Interviewer: A tryptophan on one of the target's helices stands out at this site. The target is a bacterial nuclear transport factor 2 family protein: MKAEELAKAWIEGWNAGRPDEIPLAENFVHKSPFGEVRGRSKYLEWVKPLAAENVTDLRVQRLMGSDQEAVIHFIMMTPNGPVDCCDWVVCNDGQISAIHSFYDASGLDTSG

The starting binder is a nanobody, numbered sequentially along its chain: EVQLVESGGGLVQAGGSLRLSCVASGITLSLYGTAWYRQPPGNERDWVATIPGNLPYYADSVKGRFTVSRDNAKNTLYLQMNSLEPEDTATYYCWDVENDIWGQGTLVTVSS

This is the structural model for those sequences.
């Protein structure tokens, strides 16, 4: 799979509530403004109850990529309103090896 | 030394309340996410509650009775448990996903 197809699979897997079906590499890394998680198994253990308890609605706006990397702009619909997100997708051997998620985290700071 | 220490467990009668604490030292509790799990005697560890950033999520069995929260100034995760039932009897653990660290647990026993 090329990186654009894998980026779509990333969004579709989350929207379907089945993040375990996304082609993630064993050494997968997920990074966000709040930190990172390393390892496919650990990431899936972390997100599995979230996917089960939450209706995920990610609305793709724009997608650009090369064979090995893609950037996907989407709107994440949350109870607190829409969040504009950009995920940088890195791929290796037909699998996603890294996601770096960018979004405005200033309102999500727990300082208040 | 990096560790998570749970406290606040004990013996309580059905219908009662307990507040558990998970204090981190050597690290800052991850804003990426932290979670409460529990292991009933002789059973597998079950997910209880997760709080990525400040958005709490709960297992169906505890919704409306348990509240997860965090106090960043005290580097502490809390679990307020109300309307306790004998089925809530378990050792309760906190997990910081980014650092991949579990606490040693605190025992909660709910008698009928």
């Amino acid at each position: 799979m090329k990186a654009e197809e894998l980026a779509k699979a990333w969004i579709e897997g989350w929207n379907a509530g089945r993040p375990d079906e996304i082609p993630l590499a064993e050494n997968f890394v997920h990074k966000s403004p709040f930190g990172e998680v390393r390892g496919r198994s650990k990431y899936l253990e972390w997100v599995k109850p979230l996917a089960a308890e939450n209706v995920t609605d990610l609305r793709v706006q724009r997608l650009m990529g090369s064979d090995q990397e893609a950037v996907i702009h989407f709107i994440m619909m949350t109870p607190n309103g829409p969040v504009d997100c950009c995920d940088w997708v890195v791929c290796n051997d037909g699998q996603i090896s890294a996601i770096h998620s960018f979004y405005d985290a200033s309102g999500l700071d727990t300082s208040g | 030394e990096v560790q998570l220490v749970e406290s606040g467990g004990g013996l309580v009668q059905a219908g009662g309340s307990l507040r558990l604490s998970c204090v981190a030292s050597g690290i800052t509790l991850s804003l990426y996410g932290t979670a409460w799990y529990r292991q009933p005697p002789g059973n597998e560890r079950d997910w209880v509650a997760t709080i990525p950033g400040n958005l709490p999520y709960y297992a169906d069995s505890v919704k409306g009775r348990f509240t997860v929260s965090r106090d960043n100034a005290k580097n502490t995760l809390y679990l307020q448990m109300n309307s306790l039932e004998p089925e809530d009897t378990a050792t309760y653990y906190c997990w910081d996903v980014e650092n991949d660290i579990w606490g040693q647990g605190t025992l909660v026993t709910v008698s009928s």

What surrounds that tryptophan?

Designer: Target Trp46 shares a helical surface with Lys42, Leu50 and Glu53, beside a loop carrying Phe34 and a strand running from Gly35 to Val37. Every structure and binding outcome here is a computer prediction, with nothing measured.

Interviewer: What about swapping binder glutamate 98 to arginine?

Designer: In CDR3, Glu98 lies against target Gly35 and Glu36, hydrogen bonding to the latter's backbone. The swap brings a large predicted loss, with no reliable pose. Arginine may fit that strand edge poorly, despite the acid nearby.

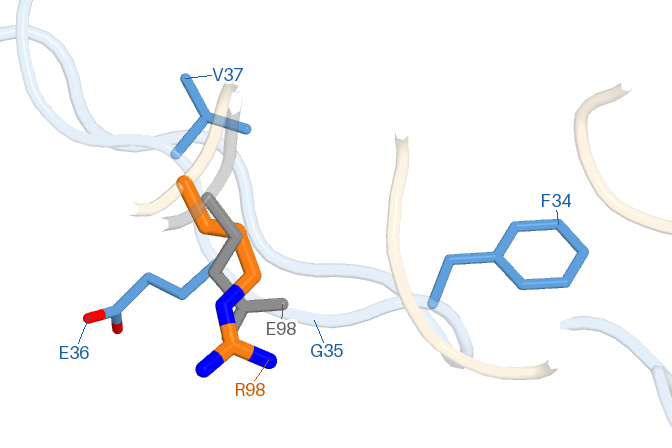
Glutamate 98 to arginine near target Gly35 and Glu36, with the old side chain gray, the new one orange and target residues blue. The close-ups each come from a single predicted structure, whose polar contacts are dashed; a bond that most other predictions lack is treated as absent in the text.

Interviewer: And threonine 34 to aspartate, in CDR1?

Designer: Binder Thr34 only grazes target Trp46. Predicted binding is sharply reduced, and the placement becomes uncertain. A charge may be costly so near that ring.

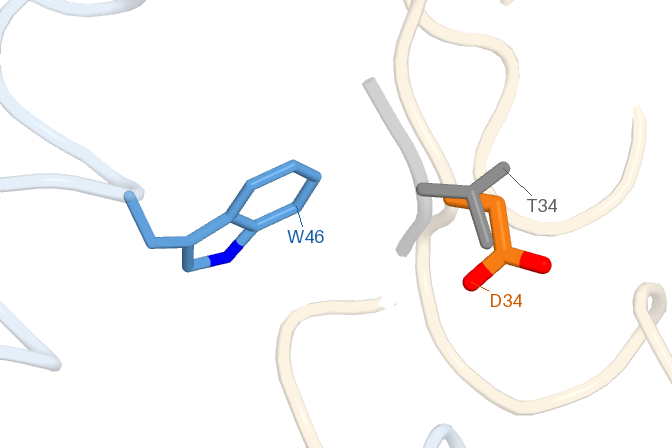
Threonine 34 to aspartate beside target Trp46.

Interviewer: How does leucine 55 to arginine fare?

Designer: This CDR2 leucine just brushes target Asn80. The mutant is expected to reduce affinity greatly. Arginine gains a hydrogen bond to target Asn54, but binder Tyr32 loses its packing against target Glu36, so the new bond may come at the price of fit elsewhere.

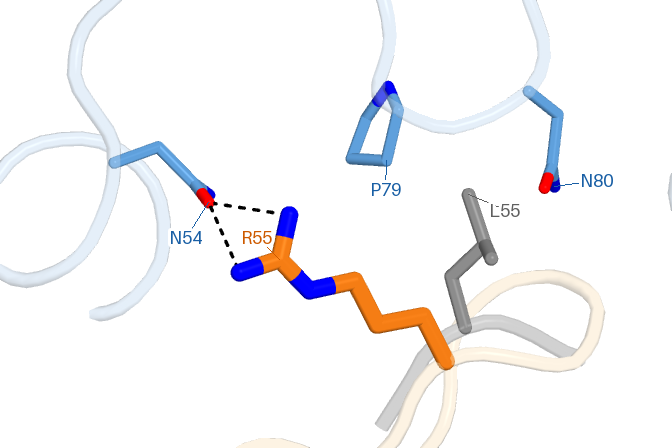
Leucine 55 to arginine near target Asn54, Pro79 and Asn80.

Interviewer: What does tyrosine 58 to glutamate do?

Designer: Tyr58, in CDR2, has marginal contact with target Glu53. Predicted binding is improved, and this mutant becomes the running best. The glutamate is just as peripheral, while binder Asn54 now packs against target Ser111. Any benefit is probably indirect.

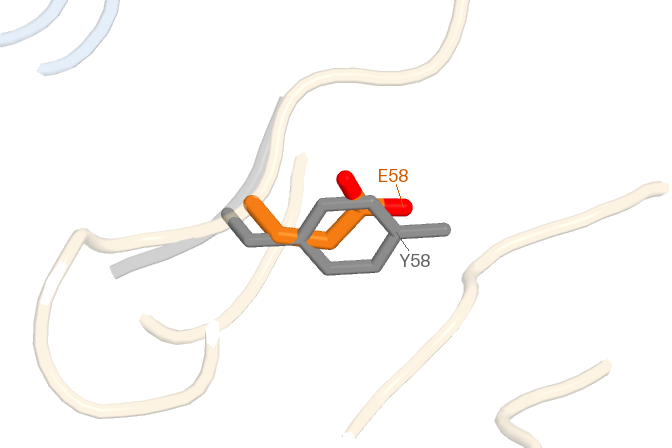
Tyrosine 58 to glutamate, with no target residue close enough to draw.

Interviewer: With Glu58 in place, what about binder asparagine 54 to histidine?

Designer: This CDR2 asparagine touches and hydrogen bonds to target Ser111. The swap is predicted to destabilize the complex severely. Histidine meets target Phe34 instead, while binder Tyr57 loses target Asn54 and binder Trp95 loses target Lys42. The ring seems to sacrifice a polar contact and shift the binder.

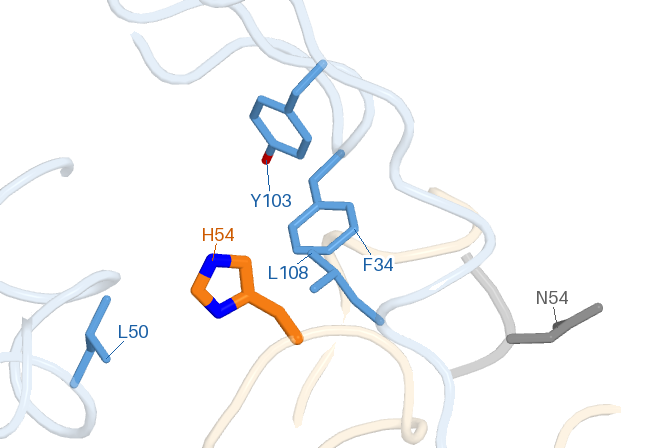
Asparagine 54 to histidine near target Phe34, Tyr103 and Leu108, with the old binder laid onto the new pose.

Interviewer: Back in CDR3, glutamate 98 to lysine?

Designer: In the running best, Glu98 still rests on target Gly35 and Glu36. The predicted loss is large, with no dependable pose. Like arginine, lysine is longer and positive, and either difference could spoil the fit.

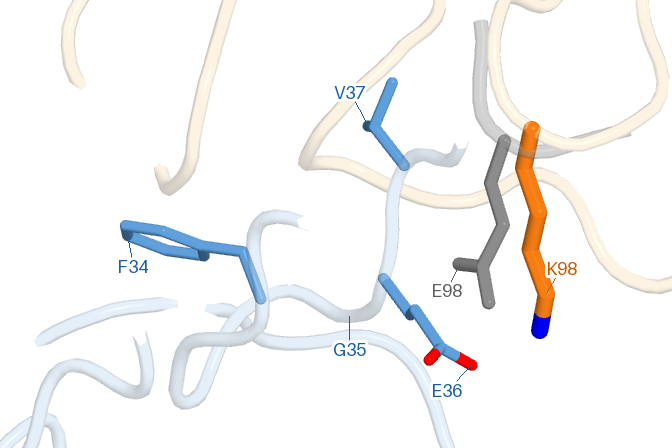
Glutamate 98 to lysine near target Gly35 and Glu36.

Interviewer: And leucine 31 to asparagine?

Designer: Leu31, in CDR1, leans on target Phe34. Predicted binding is reduced. Asparagine keeps that contact, but binder Asn54 no longer packs against target Ser111. A polar amide is probably a poorer partner for the phenyl ring than leucine.

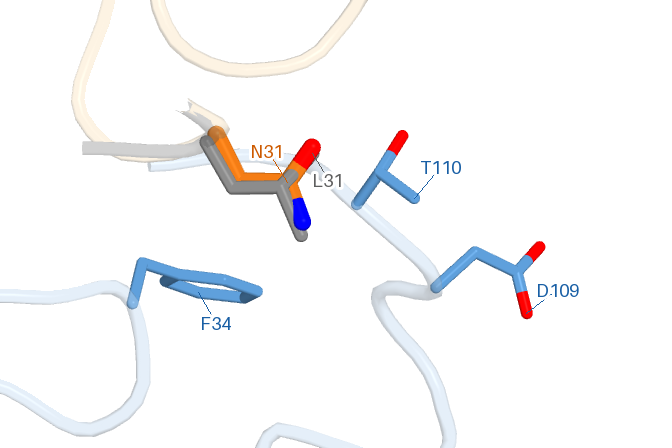
Leucine 31 to asparagine near target Phe34, Asp109 and Thr110.

Interviewer: What happens with tyrosine 32 to phenylalanine?

Designer: Tyr32 of CDR1 touches target His30, Trp46 and the stretch from Phe34 to Val37. It hydrogen bonds to His30 and pairs backbones with Phe34. The swap is expected to reduce affinity drastically, leaving no trustworthy pose. Only the hydroxyl is removed, which suggests its bond to His30 is an anchor.

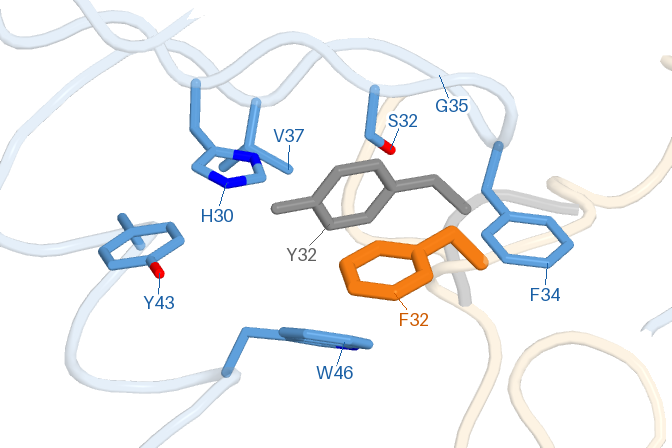
Tyrosine 32 to phenylalanine among target His30, Phe34, Val37 and Trp46.

Interviewer: How about valine 97 to phenylalanine?

Designer: This CDR3 valine nestles among target Val37, Lys42 and Trp46. There is a heavy predicted loss, and the binder cannot be placed with confidence. The hollow probably has too little room for a ring.

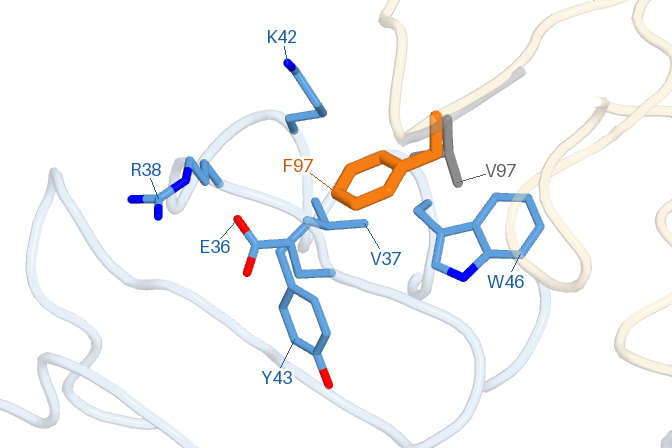
Valine 97 to phenylalanine near target Val37, Lys42 and Trp46, with the mutant laid onto the earlier design's pose.

Interviewer: And threonine 50 to proline?

Designer: Thr50, in CDR2, sits against target Trp46 and Leu50. Predicted binding is greatly reduced, with no settled pose. Proline removes a backbone hydrogen bond donor and may distort the strand supporting these contacts.

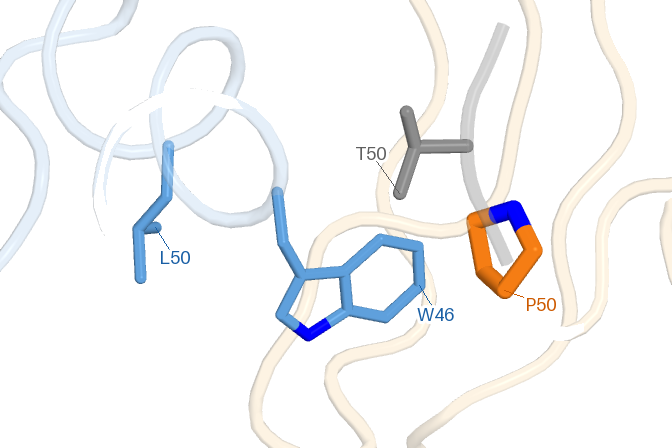
Threonine 50 to proline beside target Trp46 and Leu50.

Interviewer: What comes of glycine 33 to asparagine?

Designer: Gly33, in CDR1, hardly reaches target Trp46. The swap is predicted to destabilize the complex strongly, and no convincing pose emerges. A side chain here may crowd the interface or strain the loop.

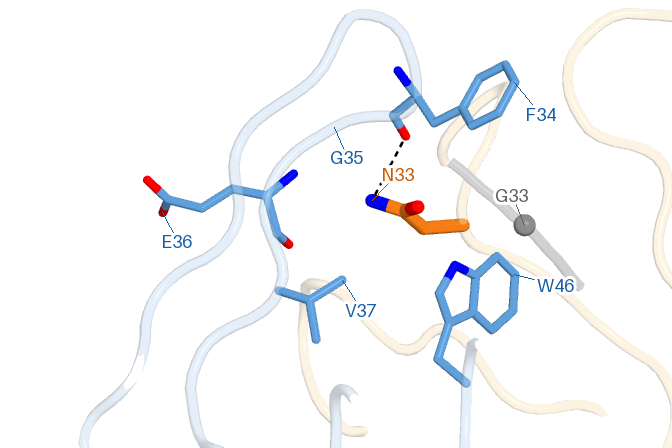
Glycine 33 to asparagine near target Phe34, Val37 and Trp46.

Interviewer: Next door, tyrosine 32 to leucine?

Designer: The tyrosine bonds to target His30 and lies between the strand and Trp46. The predicted loss is large, and the pose is unreliable. Leucine, like phenylalanine, lacks the hydroxyl, so hydrophobic bulk alone appears insufficient.

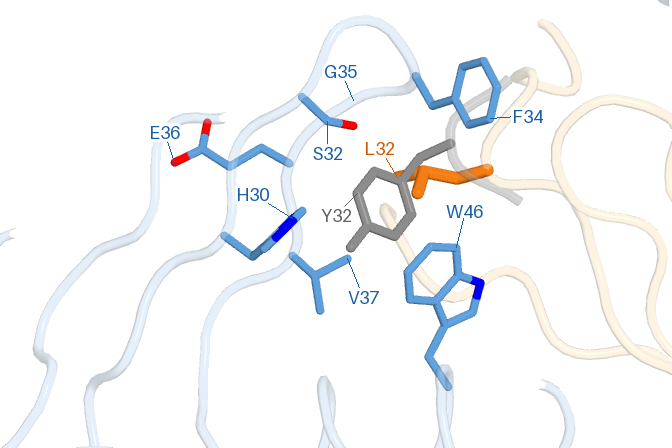
Tyrosine 32 to leucine among target His30, Phe34, Val37 and Trp46.

Interviewer: And glycine 33 to isoleucine?

Designer: Again the starting point is a faint contact with target Trp46. Predicted binding is much reduced, with no firm placement. Polar and hydrophobic replacements fare alike, pointing to a need for glycine's small size or flexibility.

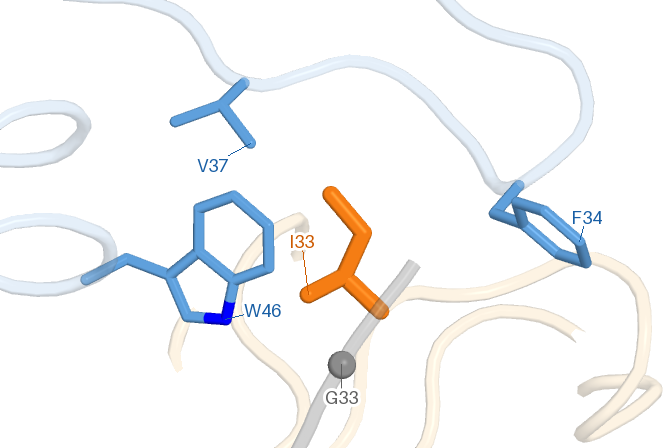
Glycine 33 to isoleucine near target Phe34, Val37 and Trp46.

Interviewer: What about leucine 31 to phenylalanine?

Designer: Leucine's partner is target Phe34. The mutant is expected to reduce affinity markedly, and its pose is in doubt. Taken with the asparagine mutant, this suggests the position wants a hydrophobic side chain of moderate size.

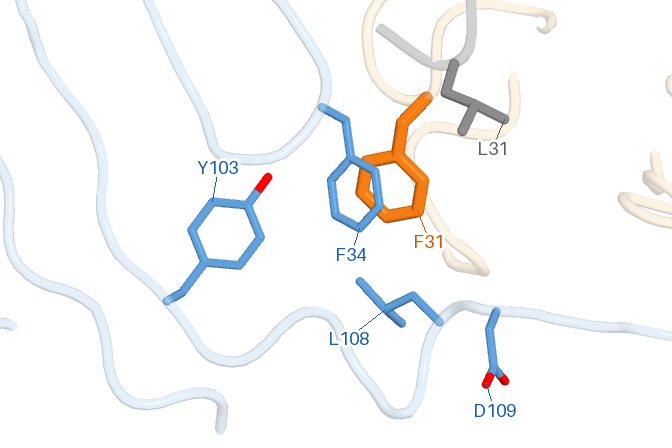
Leucine 31 to phenylalanine near target Phe34, Tyr103 and Leu108.

Interviewer: How does glutamate 98 to aspartate turn out?

Designer: Glu98 contacts target Gly35 and Glu36. Its replacement brings a steep predicted loss and no credible pose. Aspartate keeps the charge but is one carbon shorter, so all three swaps together suggest that glutamate's particular reach and shape matter.

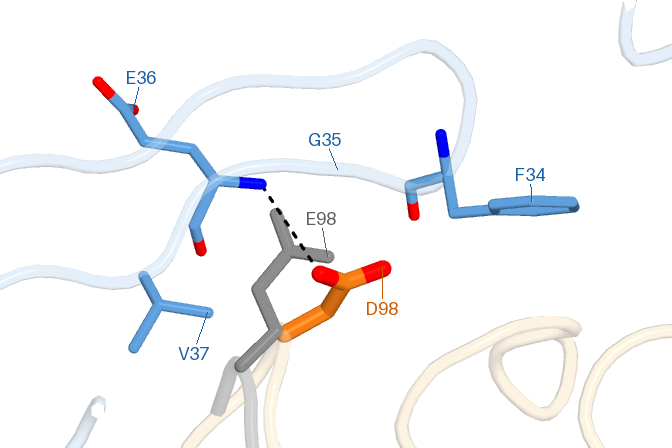
Glutamate 98 to aspartate near target Gly35 and Glu36.

Interviewer: And proline 52 to glutamate?

Designer: Pro52, in CDR2, skims target Trp46. The swap is expected to enhance affinity, and it joins Glu58 in the running best. Glutamate itself still makes little contact, but binder Ala35, Trp47 and Asp60 gain packing against target Trp46, Leu50 and Glu53, respectively. Removing proline may let the binder settle closer to the helix.

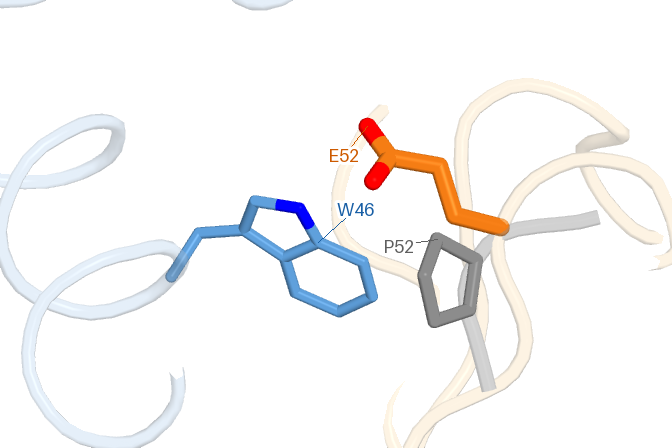
Proline 52 to glutamate beside target Trp46.

Interviewer: What does glycine 53 to serine do?

Designer: Binder Gly53, also in CDR2, is at the edge of contact with target Phe34. There is a predicted gain, and the swap is kept. Serine packs against Phe34, and binder Glu52 now presses on target Trp46. The small side chain plausibly fills a gap and steadies the loop.

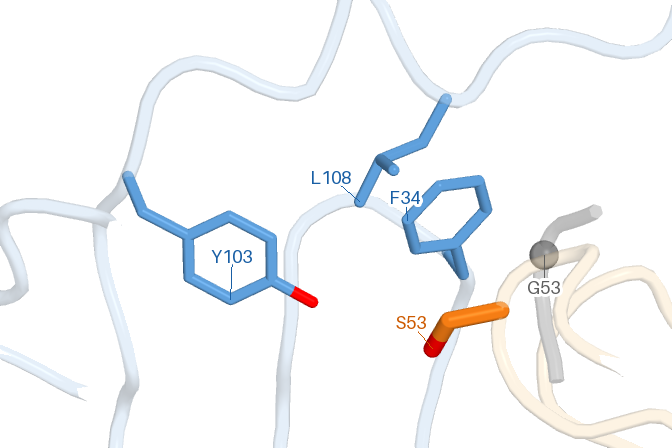
Glycine 53 to serine near target Phe34, Tyr103 and Leu108.

Interviewer: Which design is best overall?

Designer: The one combining tyrosine 58 to glutamate, proline 52 to glutamate and glycine 53 to serine: EVQLVESGGGLVQAGGSLRLSCVASGITLSLYGTAWYRQPPGNERDWVATIESNLPYEADSVKGRFTVSRDNAKNTLYLQMNSLEPEDTATYYCWDVENDIWGQGTLVTVSS

Its predicted binding is greatly improved over the start, and its modelled interface is confident. Binder Glu52 hydrogen bonds to target Trp46, and binder Asn54 to target Thr110 and the backbone of Leu108.

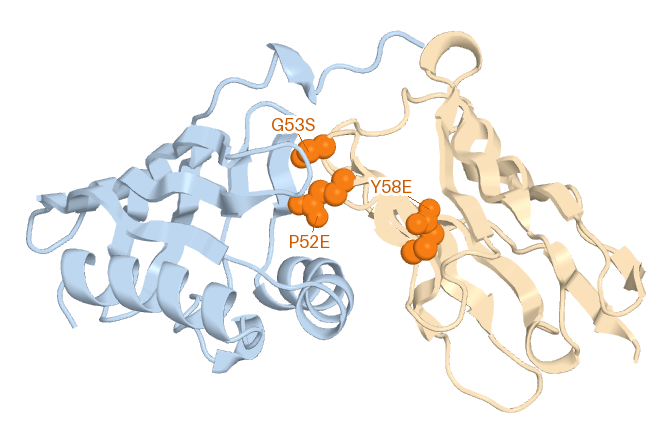
The final complex, with the target pale blue, the binder pale orange and side chains that differ from the start as orange spheres.

Interviewer: So what does this target want from a binder?

Designer: The predictions favor surrounding target Trp46 with closely fitting residues: binder Tyr32, Ala35, Thr50, Glu52, Trp95 and Val97. Position 32 wants a tyrosine whose hydroxyl reaches target His30, position 97 a compact hydrophobic side chain, and position 33 a glycine. Target Phe34 suits leucine at binder position 31 and serine at 53. Glutamate is preferred at 98, along the target's strand, and asparagine at 54, by its C-terminal end. Binder Trp47 and Tyr57 cover target Leu50, and binder Asp100 forms a salt bridge with target Lys42, though no swap tests those three.

The predictions argue against added bulk at binder positions 31, 33, 54 and 97, aspartate at 34, proline at 50, arginine at 55, and a shorter or positive side chain at 98. They favor preserving the central contacts and adjusting lightly engaged CDR2 positions, with glutamate at 52 and 58 and serine at 53.